# Substitutions in a minibinder against a 13E12 repeat family protein

The target was a 13E12 repeat family protein from Mycobacteriaceae, possibly a single domain of it.

Target sequence: MTSAMVTRDDVFSVLAELAAAQEKLAALPVDGLSAREVLDVLEVRQQLVWADAAVDHKLVARLGELGPEALGGDKVAKVLSHRLRISAEEARQRVADAEVLGPRRALTGEVLEPVMPHVAAAVAEGRVGPDM

Starting binder sequence: SIMEKKDKFIKGVVELEEEFGDKVYVQFLPKGKVAVLILFNKKKGERHSKTILIKNLDEALKKIKKVMEENR

In silico complex, binder last:
């Protein structure tokens, strides 16, 4: 039964699960945690922040692949800045990071590993901060 | 290049993690600095932290390995 169910990746369904988990975590009292336990939680959350950047790199790289015509003629950074309401500087940084750490394509259409493949893998695992 | 130095360093760190069982967290910082944190597998709760210049990353791998050996 290798393809029985919907095999299409449902990004929005997974995103809803993530949002629900975050809501549950935010509602939990923390007053029963020791200092060590609090620091352990903070460390895991830091790793998740780093790993989340890998998802961002992939998404931003996809926008670059689709090109200006899909973006109303605008560059990726401008669309990000306006749509996400972030500074132009932050938008440019996210585009630059995605160009180095995100997936790429050769002129032939072949999928290429990132410019820095070991860094990209480590970011996805939450072991490396993504600031390049 | 700087990108190649960073990627080579992370490859080396991953290899050291596999060899020693320790966890190493790395953050590249502005102005060519790199923050490194080592969590020792055999000495729970013990850690080692250091800030390194990107130009010194090859030497830094050797020092990280030595620290891991000393805490095995």

All structures and binding effects described here came from computation, not from measurement.

Design 1. F28Y added a hydroxyl to Phe28, which sat on the binder's first strand against the target's Val119, Val128 and Met132. The predicted effect relative to the starting binder was negative. Tyr28 only grazed target Asp131, and the binder's Ile10 and Tyr25 lost contacts too. The hydroxyl probably suited this nonpolar patch poorly.

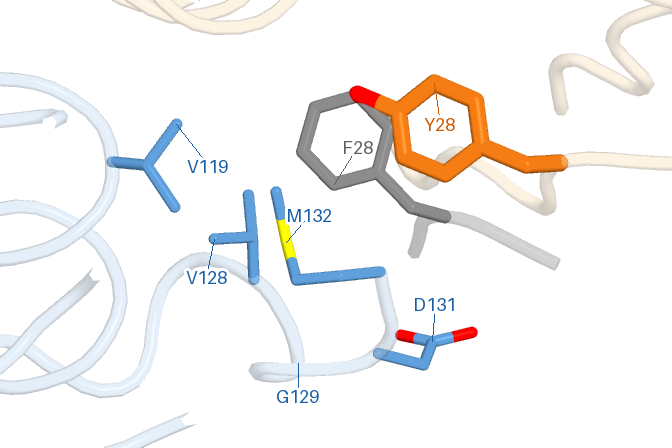
F28Y, with the old side chain in gray, the new one in orange, and target residues including Val119, Val128, Asp131 and Met132 in blue. Each close-up shows one of several predicted models, with close polar atoms joined by dashes; only those that persist from model to model count as bonds in the text.

Design 2. V14P replaced a valine in the binder's first helix that lightly brushed target Arg127. It was expected to hurt greatly, and the binder could not be placed reliably on the target. Proline lacks a backbone amide hydrogen and likely disrupted the helix.

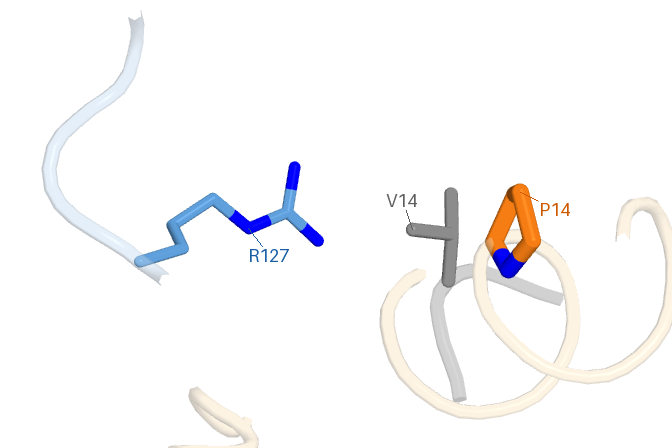
V14P overlaid on the earlier pose, near target Arg127.

Design 3. D7A and I10M changed the same helix. Asp7 had hydrogen-bonded to the target's His118 side chain and the backbone of His118 and Val119, while Ile10 lay against both residues and Val128. The predicted effect was strongly negative, with no dependable binding arrangement. Alanine's inability to make those bonds was a plausible cause, though methionine may have contributed.

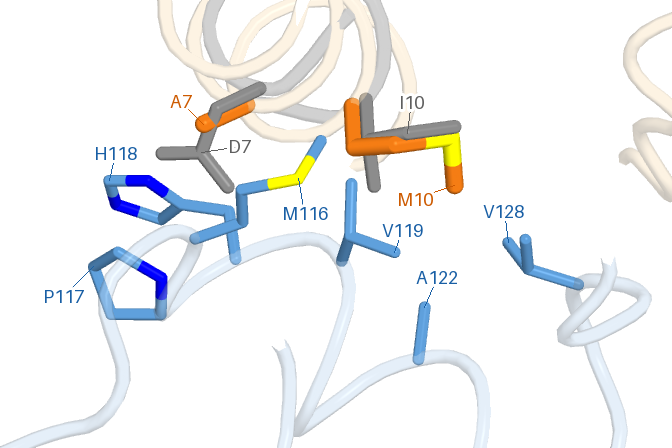
D7A and I10M overlaid on the earlier pose, beside target His118, Val119 and Val128.

Design 4. K6R and D7S replaced the binder's Lys6, which rested on target Met116, and the hydrogen-bonding Asp7. Together they were expected to hurt badly, and the binder's position became uncertain. Serine, shorter and uncharged, may have been unable to reproduce the aspartate's bonds.

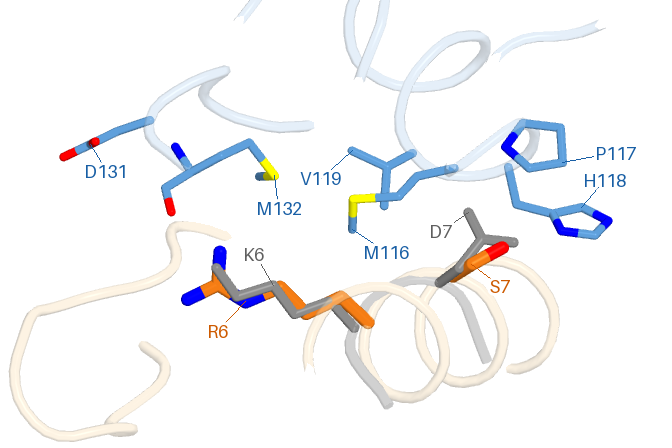
K6R and D7S overlaid on the earlier pose, near target Met116, His118 and Val119.

Design 5. M3G removed a helix side chain touching target Val100 and Met116, and F28V removed the ring from the nonpolar patch. A large negative effect was predicted. The binder shifted: Gly3 merely skimmed target Met116, Val28 reached only Met132, and Tyr25 lost its hydrogen bond to target Gln47. Both replacements probably buried too little nonpolar surface.

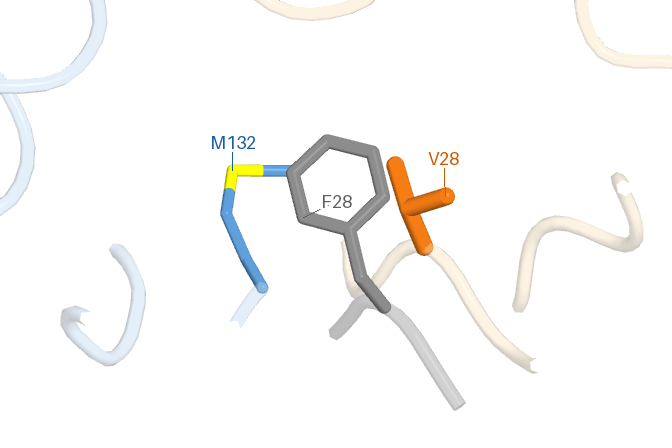
F28V beside target Met132, with the old binder overlaid on the new pose.

Design 6. K6F changed the lysine on target Met116, and V26D changed a strand residue whose backbone hydrogen-bonded to that of target Arg127 and Gly129. The pair was expected to hurt severely, and no trustworthy complex emerged. Aspartate favors strands much less than valine does, so it may have undermined the backbone pairing.

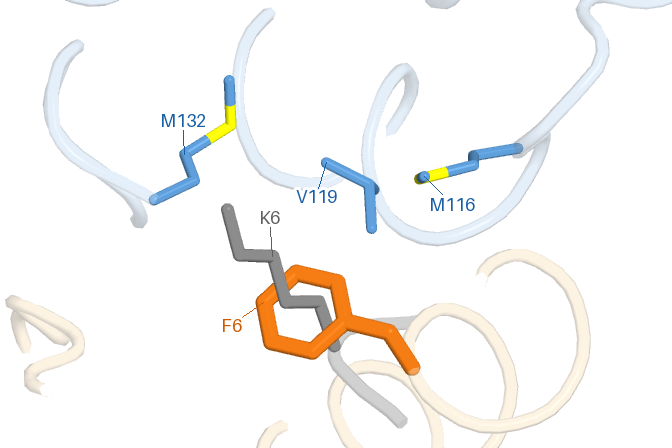
K6F with target Met116, Val119 and Met132.

Design 7. V24F enlarged a strand residue that grazed target Arg127, while F28I replaced the ring on the nonpolar patch. The predicted effect was negative. The binder moved, leaving Phe24 without a steady partner and Ile28 touching only target Met132. Some contacts formed along the helix, but the hydrogen bond to target Gln47 disappeared. Hydrophobicity alone may not have replaced the ring's shape.

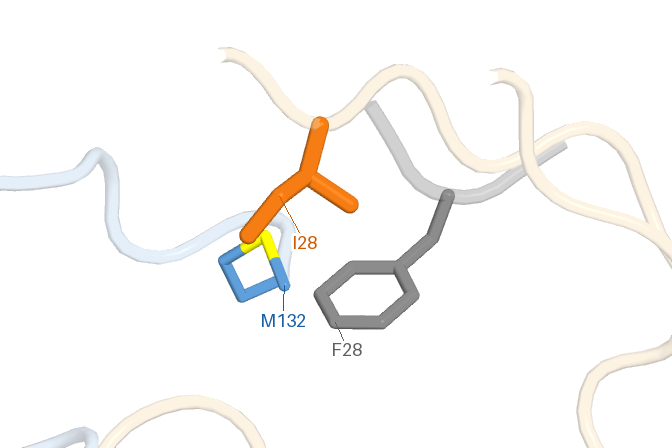
F28I beside target Met132, with the old binder overlaid on the new pose.

Design 8. K11E reversed the charge of a helix residue lying against target His118. This substitution was expected to help, and the design became the running best. Glu11 touched the same histidine, so the contacts did not explain the gain. An acid may be a better neighbor for a residue that can carry positive charge.

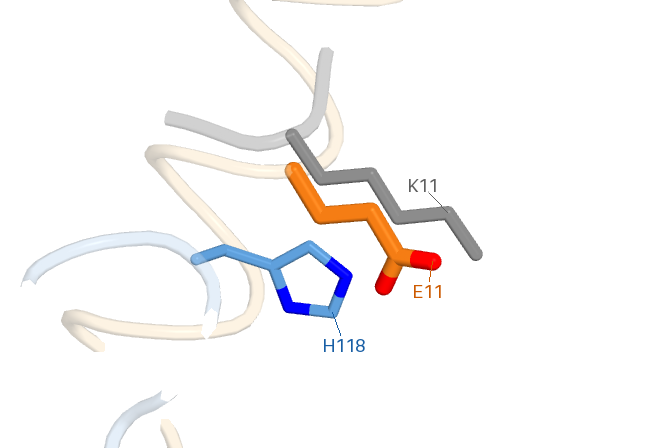
K11E beside target His118.

Design 9. E11R put a positive charge back beside target His118, and Y25N replaced a strand tyrosine that hydrogen-bonded to target Gln47 and leaned on Trp50 and Arg127. Against the new running best, the predicted effect was strongly negative. Arg11 still touched His118, but Asn25 kept only Trp50. The lost ring and the charge reversal could both have mattered.

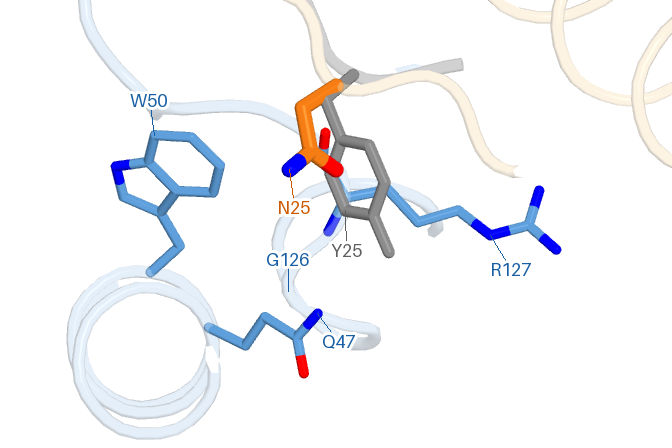
Y25N with target Gln47, Trp50 and Arg127.

Design 10. F28K replaced the phenylalanine, which in the running best contacted target Val128. It was expected to hurt greatly, and the binder found no reliable placement. Burying a charged amine in a nonpolar patch was probably too costly.

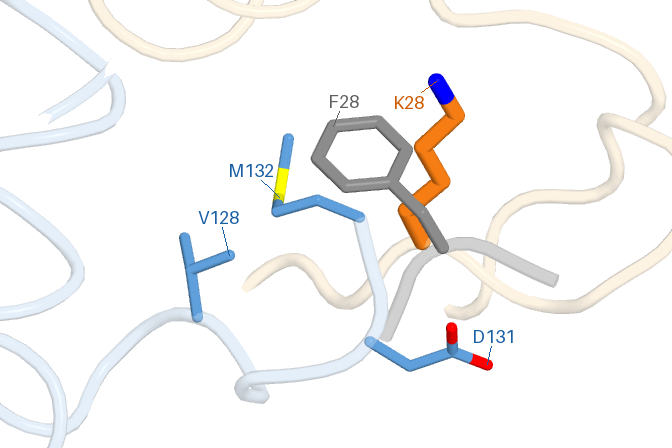
F28K overlaid on the earlier pose, near target Val128, Asp131 and Met132.

Design 11. I10V shortened the isoleucine touching target His118 and Val119, while F28L exchanged the ring on target Val128 for leucine. The predicted effect was large and negative, leaving the complex poorly defined. Both side chains stayed hydrophobic, which suggested that size and shape mattered at one or both positions.

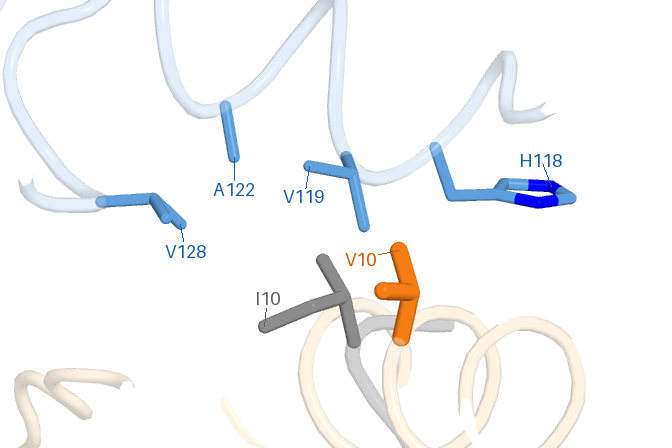
I10V overlaid on the earlier pose, near target His118, Val119, Ala122 and Val128.

Design 12. K6F and D7K changed the binder's lysine on target Met116 and its aspartate bonded to target His118 and Val119. They were expected to hurt heavily, and no credible arrangement was found. Lysine's charged side chain cannot accept hydrogen bonds, so it likely forfeited the aspartate's hold on that backbone.

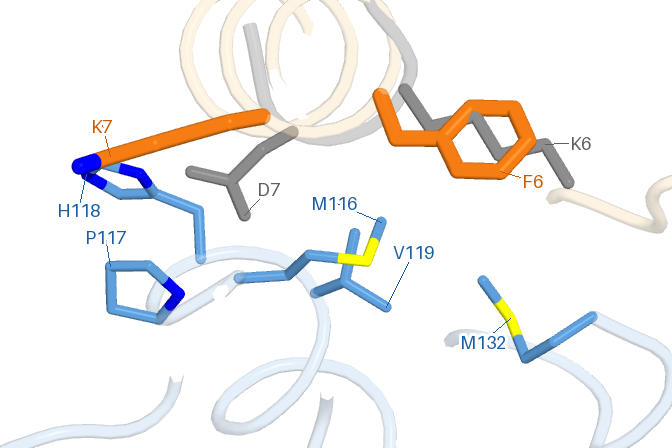
K6F and D7K overlaid on the earlier pose, near target Met116, His118 and Val119.

Design 13. Q27M replaced a strand glutamine that lay against target Gly129 in the running best. A strongly negative effect was predicted. Met27 touched target Trp50, and binder Lys6 gained contact with target Met132. These modest changes did not explain so large a loss.

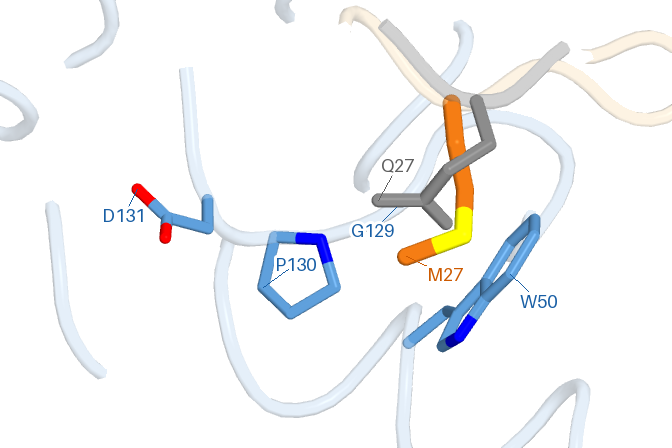
Q27M with target Trp50, Gly129, Pro130 and Asp131.

Design 14. K23M replaced a first-strand lysine that pressed against the similarly charged target Arg127, and A35S changed a second-strand residue with no steady target contact. The predicted effect was positive, and both joined K11E in the running best. Met23 still touched Arg127, Ser35 had no steady partner, and binder Asp7 gained contact with target Pro117. Relief of charge repulsion was a likely reason, although neither substitution was tested alone.

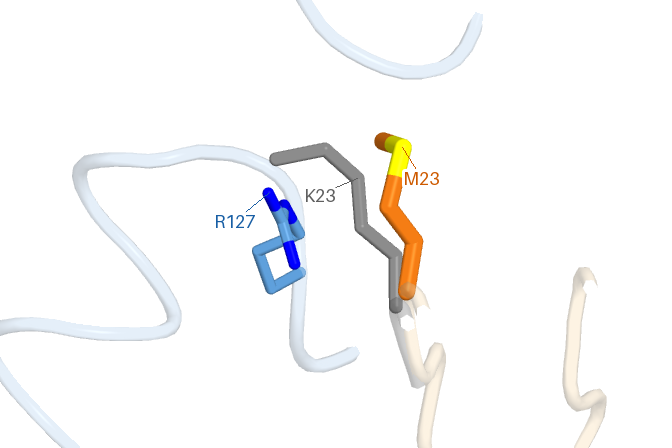
K23M beside target Arg127.

Design 15. V34I and H48Y altered the binder's second and third strands at positions lacking steady target contact. The predicted effect was neutral, and neither was kept. The new side chains also stayed off the target, probably explaining the result, though binder Arg47 gained a salt bridge to target Glu43.

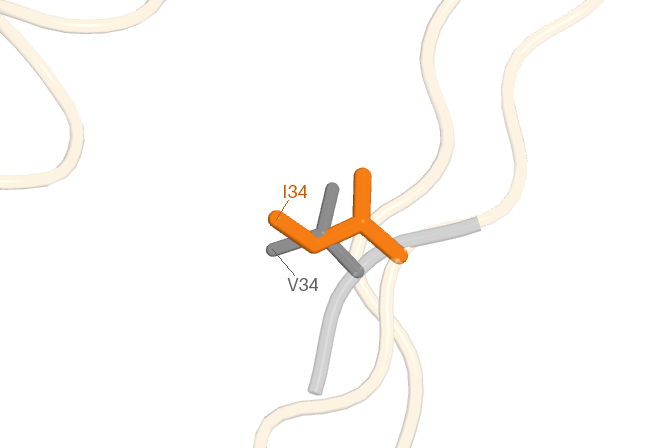
V34I, with no target residue close enough to be drawn.

Design 16. E17K reversed a helix glutamate salt-bridged to target Arg127, and Q27K replaced the glutamine, now resting on target Trp50. They were expected neither to help nor to hurt appreciably, so the running best stood. Lys17 touched Arg127 without the bridge, and Lys27 brushed target Asp131. The bridge may have been worth little, or the substitutions may have offset each other.

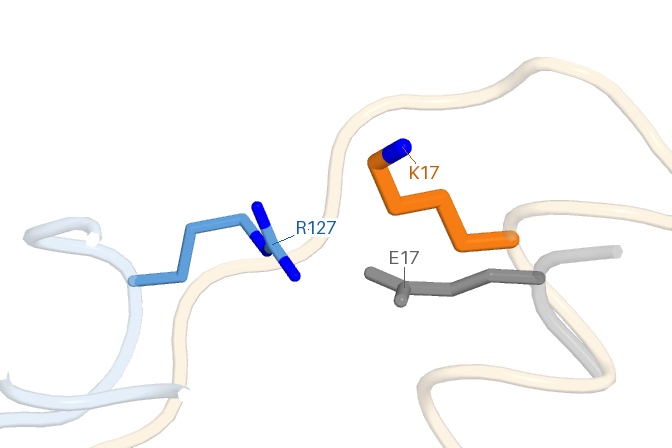
E17K beside target Arg127.

Design 17. I10Q introduced a polar group where isoleucine met target His118, Val119 and Val128, and M23A trimmed the methionine on target Arg127. The predicted effect was strongly negative, and the binder's placement became unreliable. Loss of nonpolar contact at either site was a plausible cause.

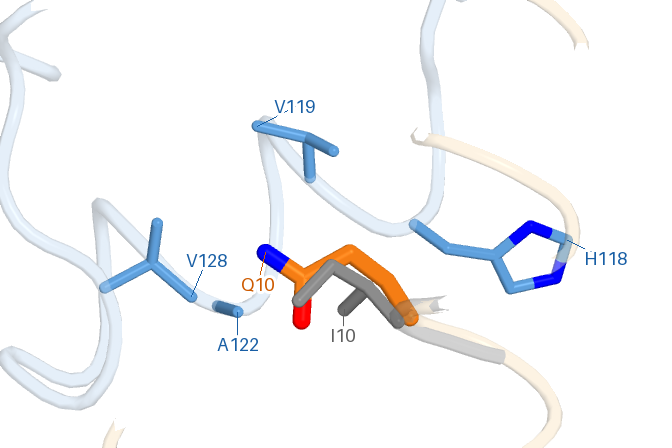
I10Q overlaid on the earlier pose, near target His118, Val119, Ala122 and Val128.

The overall best was design 14, carrying K11E, K23M and A35S. Its predicted advantage over the starting binder was large, and its interface was modelled with confidence.

Final binder sequence: SIMEKKDKFIEGVVELEEEFGDMVYVQFLPKGKVSVLILFNKKKGERHSKTILIKNLDEALKKIKKVMEENR

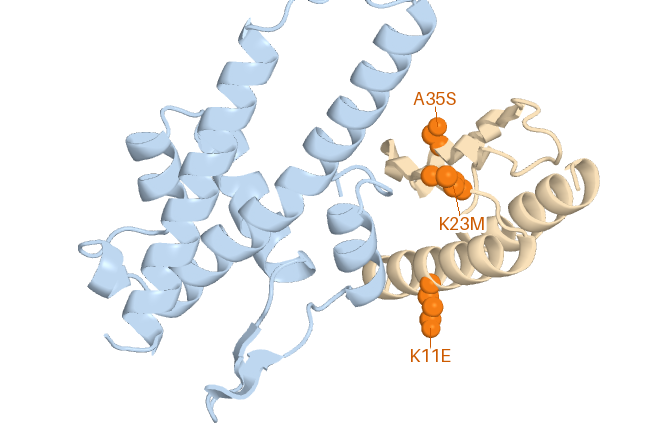
The final complex, with the target in pale blue, the binder in pale orange, and the side chains changed by K11E, K23M and A35S as orange spheres.

On the binder's first helix, the predictions favored Asp7 for hydrogen bonds to target His118 and Val119, and Ile10 for nonpolar contact with those residues and Val128. Both were changed only alongside other positions, so their individual importance remained an inference. Binder Met3 and Lys6 covered target Met116, and glutamate was preferred to lysine at binder position 11.

On the first strand, the predictions most clearly favored Phe28 against target Val128 and Met132. They also supported keeping Tyr25 against target Gln47 and Trp50, the strand-forming Val26 for backbone pairing, and an uncharged Met23 beside target Arg127. The binder changes to avoid were proline within the first helix, methionine at position 27, loss of the aspartate at 7, and smaller or more polar side chains at 10 and 28.